# Fitting a nanobody to an AlpA family regulator

How do you grip a protein surface where aromatic rings sit among acidic and basic side chains? Covering the rings is generally favorable, but covering a charge strips away its water, which is costly unless a polar partner takes over. That is the problem posed by this target, an AlpA family transcriptional regulator.

Target sequence: MNDIDYDKLSSMVADKVSSQIAEKLIQKTTKLTLSRPEVEVRIGFAPGSSAAREVMKDPKFPKPDAFSENGRDRWYTKDIDDYMESKRHARAKLAISAA

Starting nanobody: EVQLVESGGGVVQPGGSLRLSCAASGFTFSDEVMYWYRQAAGIERELIASIRSAEFIFYVKSVKGRFTISRDNSENTMYLQMNSLRAEDTGLYYCAKREYYGGSGYYGDYPYDVYWGQGTLVTVSS

Here is the predicted structure of the unmutated complex.
Amino acid sequence: MNDIDYDKLSSMVADKVSSQIAEKLIQKTTKLTLSRPEVEVRIGFAPGSSAAREVMKDPKFPKPDAFSENGRDRWYTKDIDDYMESKRHARAKLAISAA
Amino acid sequence: EVQLVESGGGVVQPGGSLRLSCAASGFTFSDEVMYWYRQAAGIERELIASIRSAEFIFYVKSVKGRFTISRDNSENTMYLQMNSLRAEDTGLYYCAKREYYGGSGYYGDYPYDVYWGQGTLVTVSS
Repeated sequence: MNDIDYDKLSSMVADKVSSQIAEKLIQKTTKLTLSRPEVEVRIGFAPGSSAAREVMKDPKFPKPDAFSENGRDRWYTKDIDDYMESKRHARAKLAISAA
Repeated sequence: EVQLVESGGGVVQPGGSLRLSCAASGFTFSDEVMYWYRQAAGIERELIASIRSAEFIFYVKSVKGRFTISRDNSENTMYLQMNSLRAEDTGLYYCAKREYYGGSGYYGDYPYDVYWGQGTLVTVSS
């Protein structure tokens, strides 16, 4: 006889639903696209700083292929976040090698 | 070599529809944001729509709700469905791709070249 663990199933469903709800709320409160000053702040620098410019010189830095309503170039927020995550991962790997 | 070939232009009455196609080759089509521009007589080319994917599409205000951009990555082809055409939509329609020069330039700009097709003429007249 195959008994379904309803407590475990209910917990799994609740976790998935909670994760989906949180994801949708984050999407609604996070701007889909960013202007240059917003990108500079998002990567951790004051707008217009030389440090932000150095990070953005990386050939792998995301291109501004999103657009405002008026057709001005913007960045997709997800691309910026993915780039920053890849830099954190690479930084952790380098620190391990140096140790 | 990058090649972009537009087709589907023609003469249509106001309120009519046309579907433009852009066949692409010489690059990894699925990796690129693709663009539609148009040029009326005596005016500079203007961006009218762009597509990265079905979730990342842009339209200028004058065509939003009337034009639909789409792409088929398996056929290396981009499309522009134009409905409710108006006389002001008359012009030469170009597909395009941008070629960026690595990361941002020294001045924080993102310089790029544009690869253009030959254009396909759309004439909306009564």

Every structure and binding outcome here is computed, and none is measured. Residues are numbered sequentially along each chain, not by an antibody scheme. Each variant makes one or more swaps in the incumbent, the best binder so far, and is compared with it.

## The CDR3 loop

Q: Is the Phe56→Tyr + Tyr100→Glu + Gly103→Ser variant likely to gain or lose affinity?

A: It is predicted to lose affinity. In the incumbent, Phe56 rests against target Leu32 and Tyr76, Tyr100 lies on target Lys63 and Pro64, and Gly103 only grazes the surface. The variant cannot be placed reliably on the target. Losing the ring at position 100 may matter, but the swaps cannot be separated.

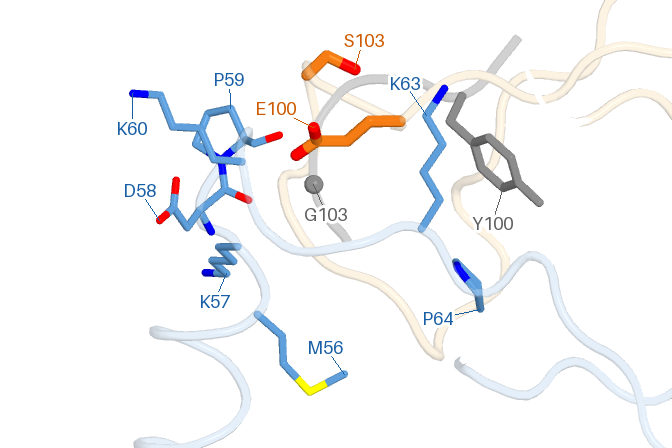
Tyr100→Glu + Gly103→Ser near target Met56, Lys63 and Pro64, with old side chains gray, new ones orange and target residues blue. Each close-up shows one of several predicted models, with close polar atoms joined by dashes; a bond that most other predictions lack is treated as absent in the text.

Q: How does Tyr106→Asp affect binding strength?

A: Predicted strength is about the same. Tyr106 has no lasting contact, whereas the aspartate forms a salt bridge with target Lys57. That pairing may only repay the cost of shedding water. The swap is not kept.

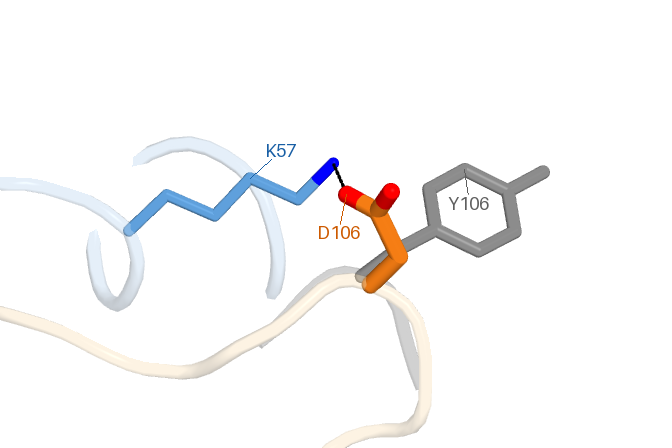
Tyr106→Asp beside target Lys57.

Q: Is binding diminished in the Ser104→Lys + Tyr110→Trp variant?

A: No, modelled binding is roughly undiminished. Both original residues hydrogen-bond to the backbone of target Met56, and both bonds disappear. Lys104 finds no regular partner, while Trp110 lies against target Arg36, Met56, Pro64 and Trp75. The larger ring may offset the losses, and the incumbent stays.

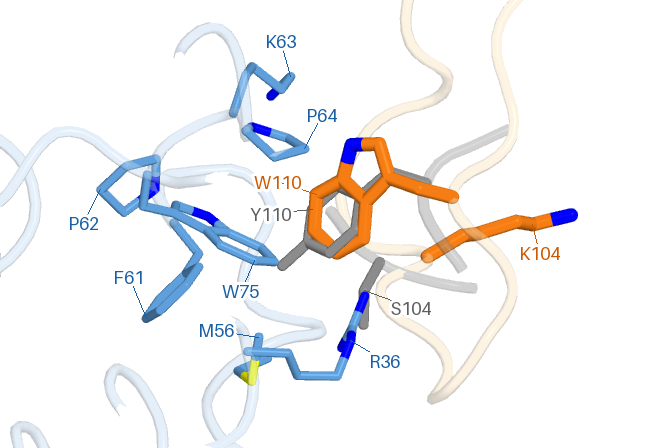
Ser104→Lys + Tyr110→Trp among target Arg36, Met56, Pro64 and Trp75.

Q: Would binding suffer with Pro111→Ala?

A: No, it is expected to hold steady. Neither residue engages the target consistently. Elsewhere, gains and losses seem to cancel: binder Tyr35 gains a hydrogen bond to the backbone of target Asp65, while binder Gly102 and Ser104 lose theirs to the target. The incumbent is unchanged.

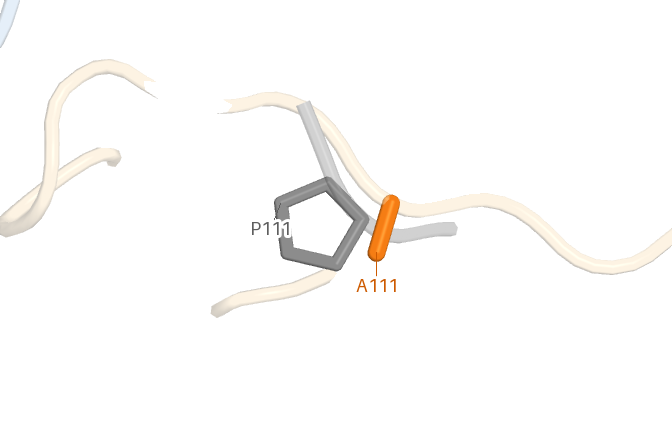
Pro111→Ala, with no target residue close enough to draw.

Q: What consequence does Tyr100→Glu + Gly103→Asp have?

A: Predicted binding becomes weaker. The swaps remove the ring lying on target Lys63 and Pro64 and put an acid where glycine skims target Asp58. Repulsion is conceivable, but there is no dependable bound structure to check.

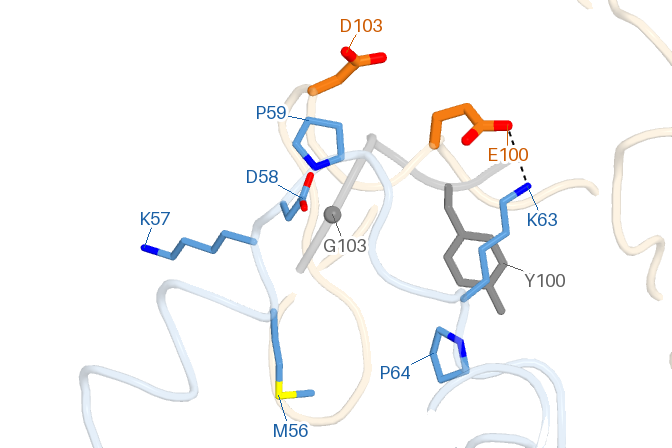
Tyr100→Glu + Gly103→Asp near target Asp58, Lys63 and Pro64.

Q: Is Tyr100→Phe + Gly103→Ile an improvement over the incumbent?

A: No, it is a predicted step backward, with no settled binding geometry. Phenylalanine keeps the ring that meets target Lys63 and Pro64, so the cause may be the missing hydroxyl, the bulk replacing a flexible glycine, or both.

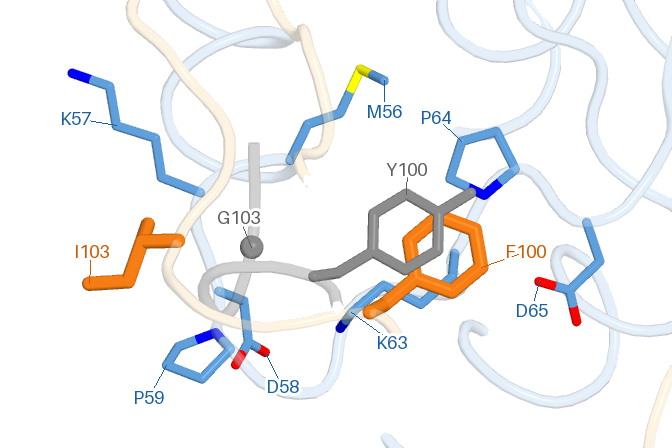
Tyr100→Phe + Gly103→Ile near target Lys63, Pro64 and Asp65.

## Across the three binding loops

Q: Should Val33→Thr + Pro111→Ala + Asp113→Lys gain or lose affinity?

A: It is predicted to gain affinity, and all three swaps enter the incumbent. In CDR1, Val33 touches target Asp65. Threonine, nearly the same shape, keeps that contact and adds a hydrogen bond. The binder also shifts, bringing its framework residue Val60 onto target Phe67 and Glu69.

Offering a hydroxyl to a carboxylate is an appealing explanation, since positions 111 and 113 make no persistent contact. Still, the threonine is not tested alone, and the charge reversal could act indirectly.

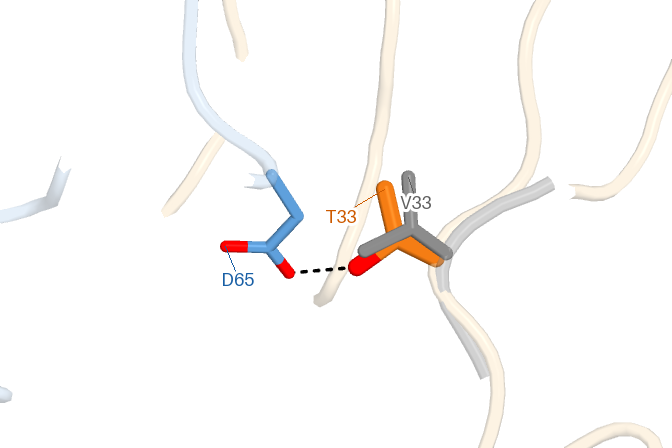
Val33→Thr beside target Asp65.

Q: What is the impact of Tyr59→Asn + Arg98→His + Asp109→Gln?

A: Computed binding strength drops sharply, and the binder's placement becomes uncertain. In the incumbent, Arg98 of CDR3 forms a salt bridge with target Asp73, while Tyr59 and Asp109 merely brush the target. Histidine is shorter and mostly neutral, making loss of that bridge the leading suspect.

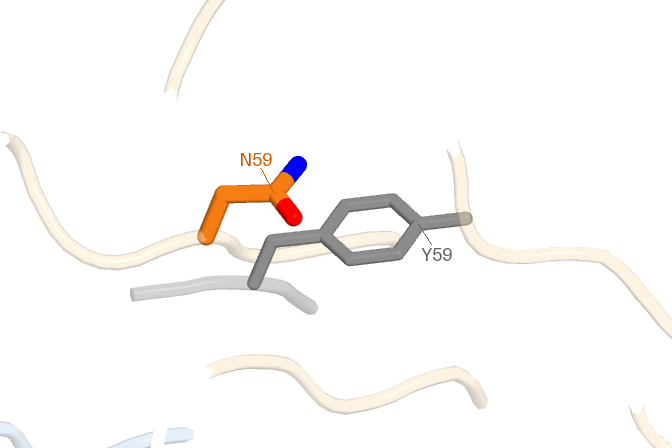
Tyr59→Asn, with no target residue near enough to show.

Q: Does Tyr100→Glu + Gly108→Val diminish binding?

A: Yes, greatly, in the prediction. The incumbent's Tyr100 now also hydrogen-bonds to the backbone of target Pro64, and its Gly108 backbone bonds to target Arg36. Glutamate cannot mimic the ring, and valine may distort the loop, though no trustworthy complex emerges to show which matters.

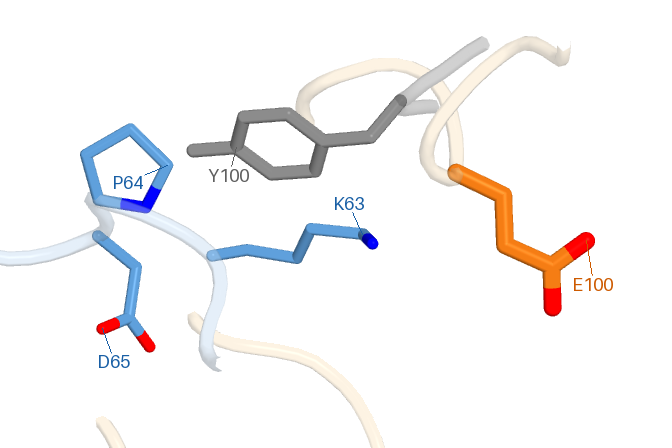
Tyr100→Glu, laid onto the earlier design's pose, near target Lys63, Pro64 and Asp65.

Q: If Ser50→Arg is made, does binding suffer?

A: Yes, predicted binding suffers badly. This small CDR2 serine sits directly against target Phe67. The variant has no reliable docking position, plausibly because a long, charged side chain cannot fit beside that ring.

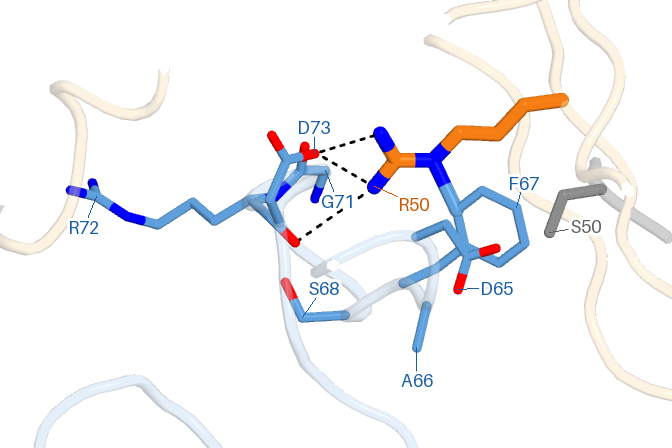
Ser50→Arg among target Asp65, Phe67 and Asp73.

Q: What does Tyr100→Arg + Gly108→Ala + Tyr110→Gly do to binding?

A: Modelled binding becomes much weaker, with no clear bound arrangement. Both tyrosines lean on target Pro64 in the incumbent, and Gly108 bonds to target Arg36. Aromatic rings pair well with proline, so removing both probably hurts, although the alanine may contribute.

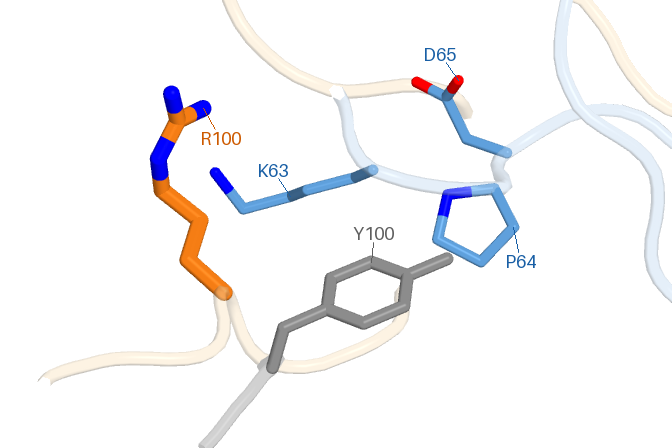
Tyr100→Arg near target Lys63, Pro64 and Asp65.

## Around the target's Asp65, Phe67 and Tyr76

Q: Does Phe58→Lys improve on the incumbent?

A: Yes, it is a predicted improvement and is carried forward. In CDR2, Phe58 lies along target Phe67, Ser68 and Glu69. Lysine instead touches target Thr33, Phe67 and Tyr76. No salt bridge appears, so the benefit may come from a flexible chain settling against the two rings.

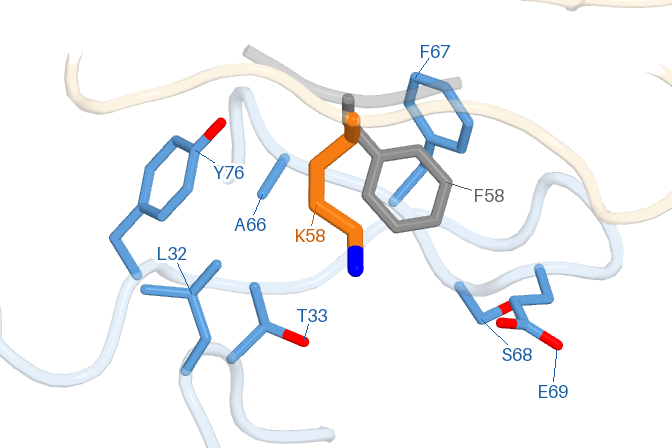
Phe58→Lys among target Thr33, Phe67, Glu69 and Tyr76.

Q: Is Arg52→Tyr likely to raise or lower affinity?

A: Predicted affinity falls steeply. Arg52, in CDR2, forms salt bridges with target Asp65 and Asp79 and rests on target Tyr76. The variant cannot be positioned with confidence, presumably because a neutral ring leaves those acids without their positive partner.

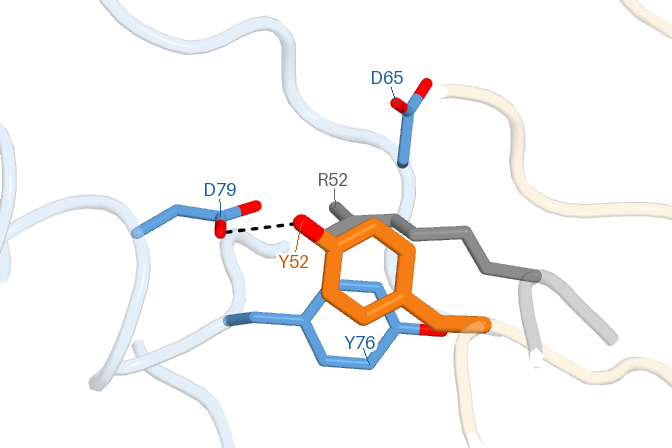
Arg52→Tyr near target Asp65, Tyr76 and Asp79.

Q: How does Tyr100→Val change binding strength?

A: Computed strength decreases greatly. Valine still touches target Lys63 and Pro64, and also meets target Asp65, but the hydrogen bond to the proline's backbone is gone. The binder shifts, its Thr33 leaving target Asp65 and its Ser50 leaving target Phe67. This lone swap suggests that tyrosine's reach and hydroxyl help align the wider interface.

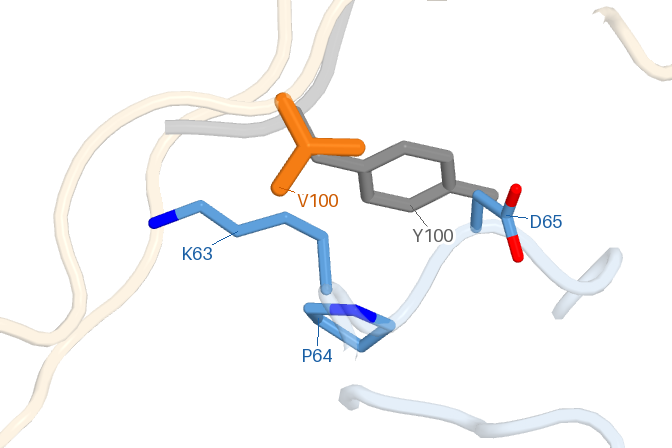
Tyr100→Val, with the old binder laid onto the new pose, near target Lys63, Pro64 and Asp65.

Q: Is binding diminished by Arg52→His + Tyr100→Met + Gly103→Tyr?

A: Yes, modelled binding is severely diminished, and no convincing complex forms. Histidine is unlikely to bridge target Asp65 and Asp79, and methionine has no hydroxyl for the backbone of target Pro64. Either loss might suffice, while the effect of enlarging Gly103, which has no stable contact, is unknown.

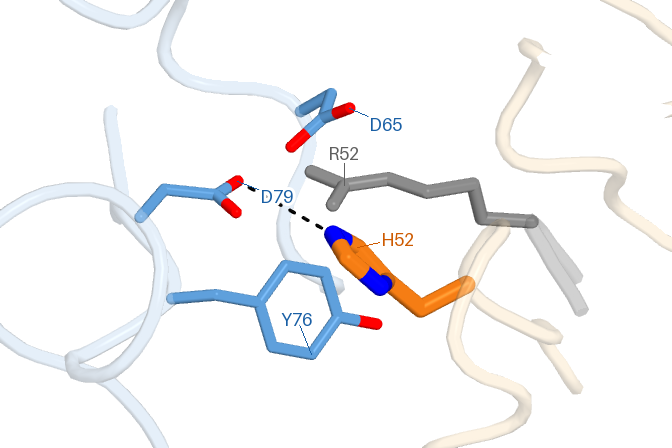
Arg52→His near target Asp65, Tyr76 and Asp79.

Q: Would binding suffer with Lys58→Gln + Tyr59→Met?

A: No, it is predicted to improve, and both swaps are kept. Glutamine retains lysine's contacts with target Phe67 and Tyr76, trades target Thr33 for Ala66, and hydrogen-bonds to the backbone of target Phe67. Position 59 only skims the surface before and after. The new hydrogen bond is the likelier explanation, though a contribution from methionine cannot be excluded.

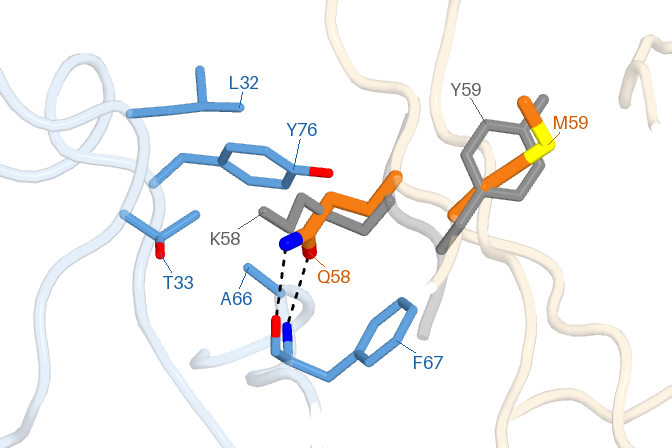
Lys58→Gln + Tyr59→Met near target Ala66, Phe67 and Tyr76.

## The whole interface

The best design carries Val33→Thr + Phe58→Gln + Tyr59→Met + Pro111→Ala + Asp113→Lys. It is predicted to bind far better than the starting nanobody, with a confidently modelled interface.

Final sequence: EVQLVESGGGVVQPGGSLRLSCAASGFTFSDETMYWYRQAAGIERELIASIRSAEFIQMVKSVKGRFTISRDNSENTMYLQMNSLRAEDTGLYYCAKREYYGGSGYYGDYAYKVYWGQGTLVTVSS

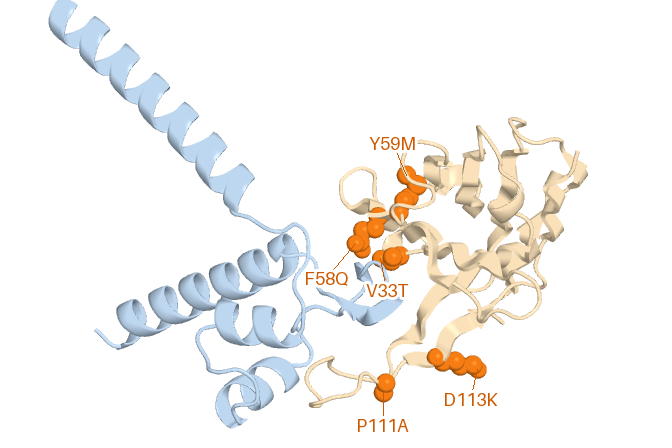
The final complex, with the target pale blue, the binder pale orange and side chains that differ from the start as orange spheres.

The predictions favor a binder that gives the target's acids polar partners: Arg52 for target Asp65 and Asp79, probably Arg98 for target Asp73, and probably a small hydroxyl-bearing residue at position 33 for target Asp65. Over target Lys63 and Pro64 they favor Tyr100, with either tyrosine or tryptophan apparently acceptable nearby at binder position 110. Around target Phe67, they favor a small residue at binder position 50 and a flexible one at 58, ideally able to hydrogen-bond to the target's backbone.

They disfavor replacing binder Arg52 or Tyr100, or crowding position 50 with arginine. Binder Gly103 and Gly108 are safest left alone, although their swaps always accompany the loss of Tyr100. An extra salt bridge at the rim, as at binder position 106, brings no clear predicted gain.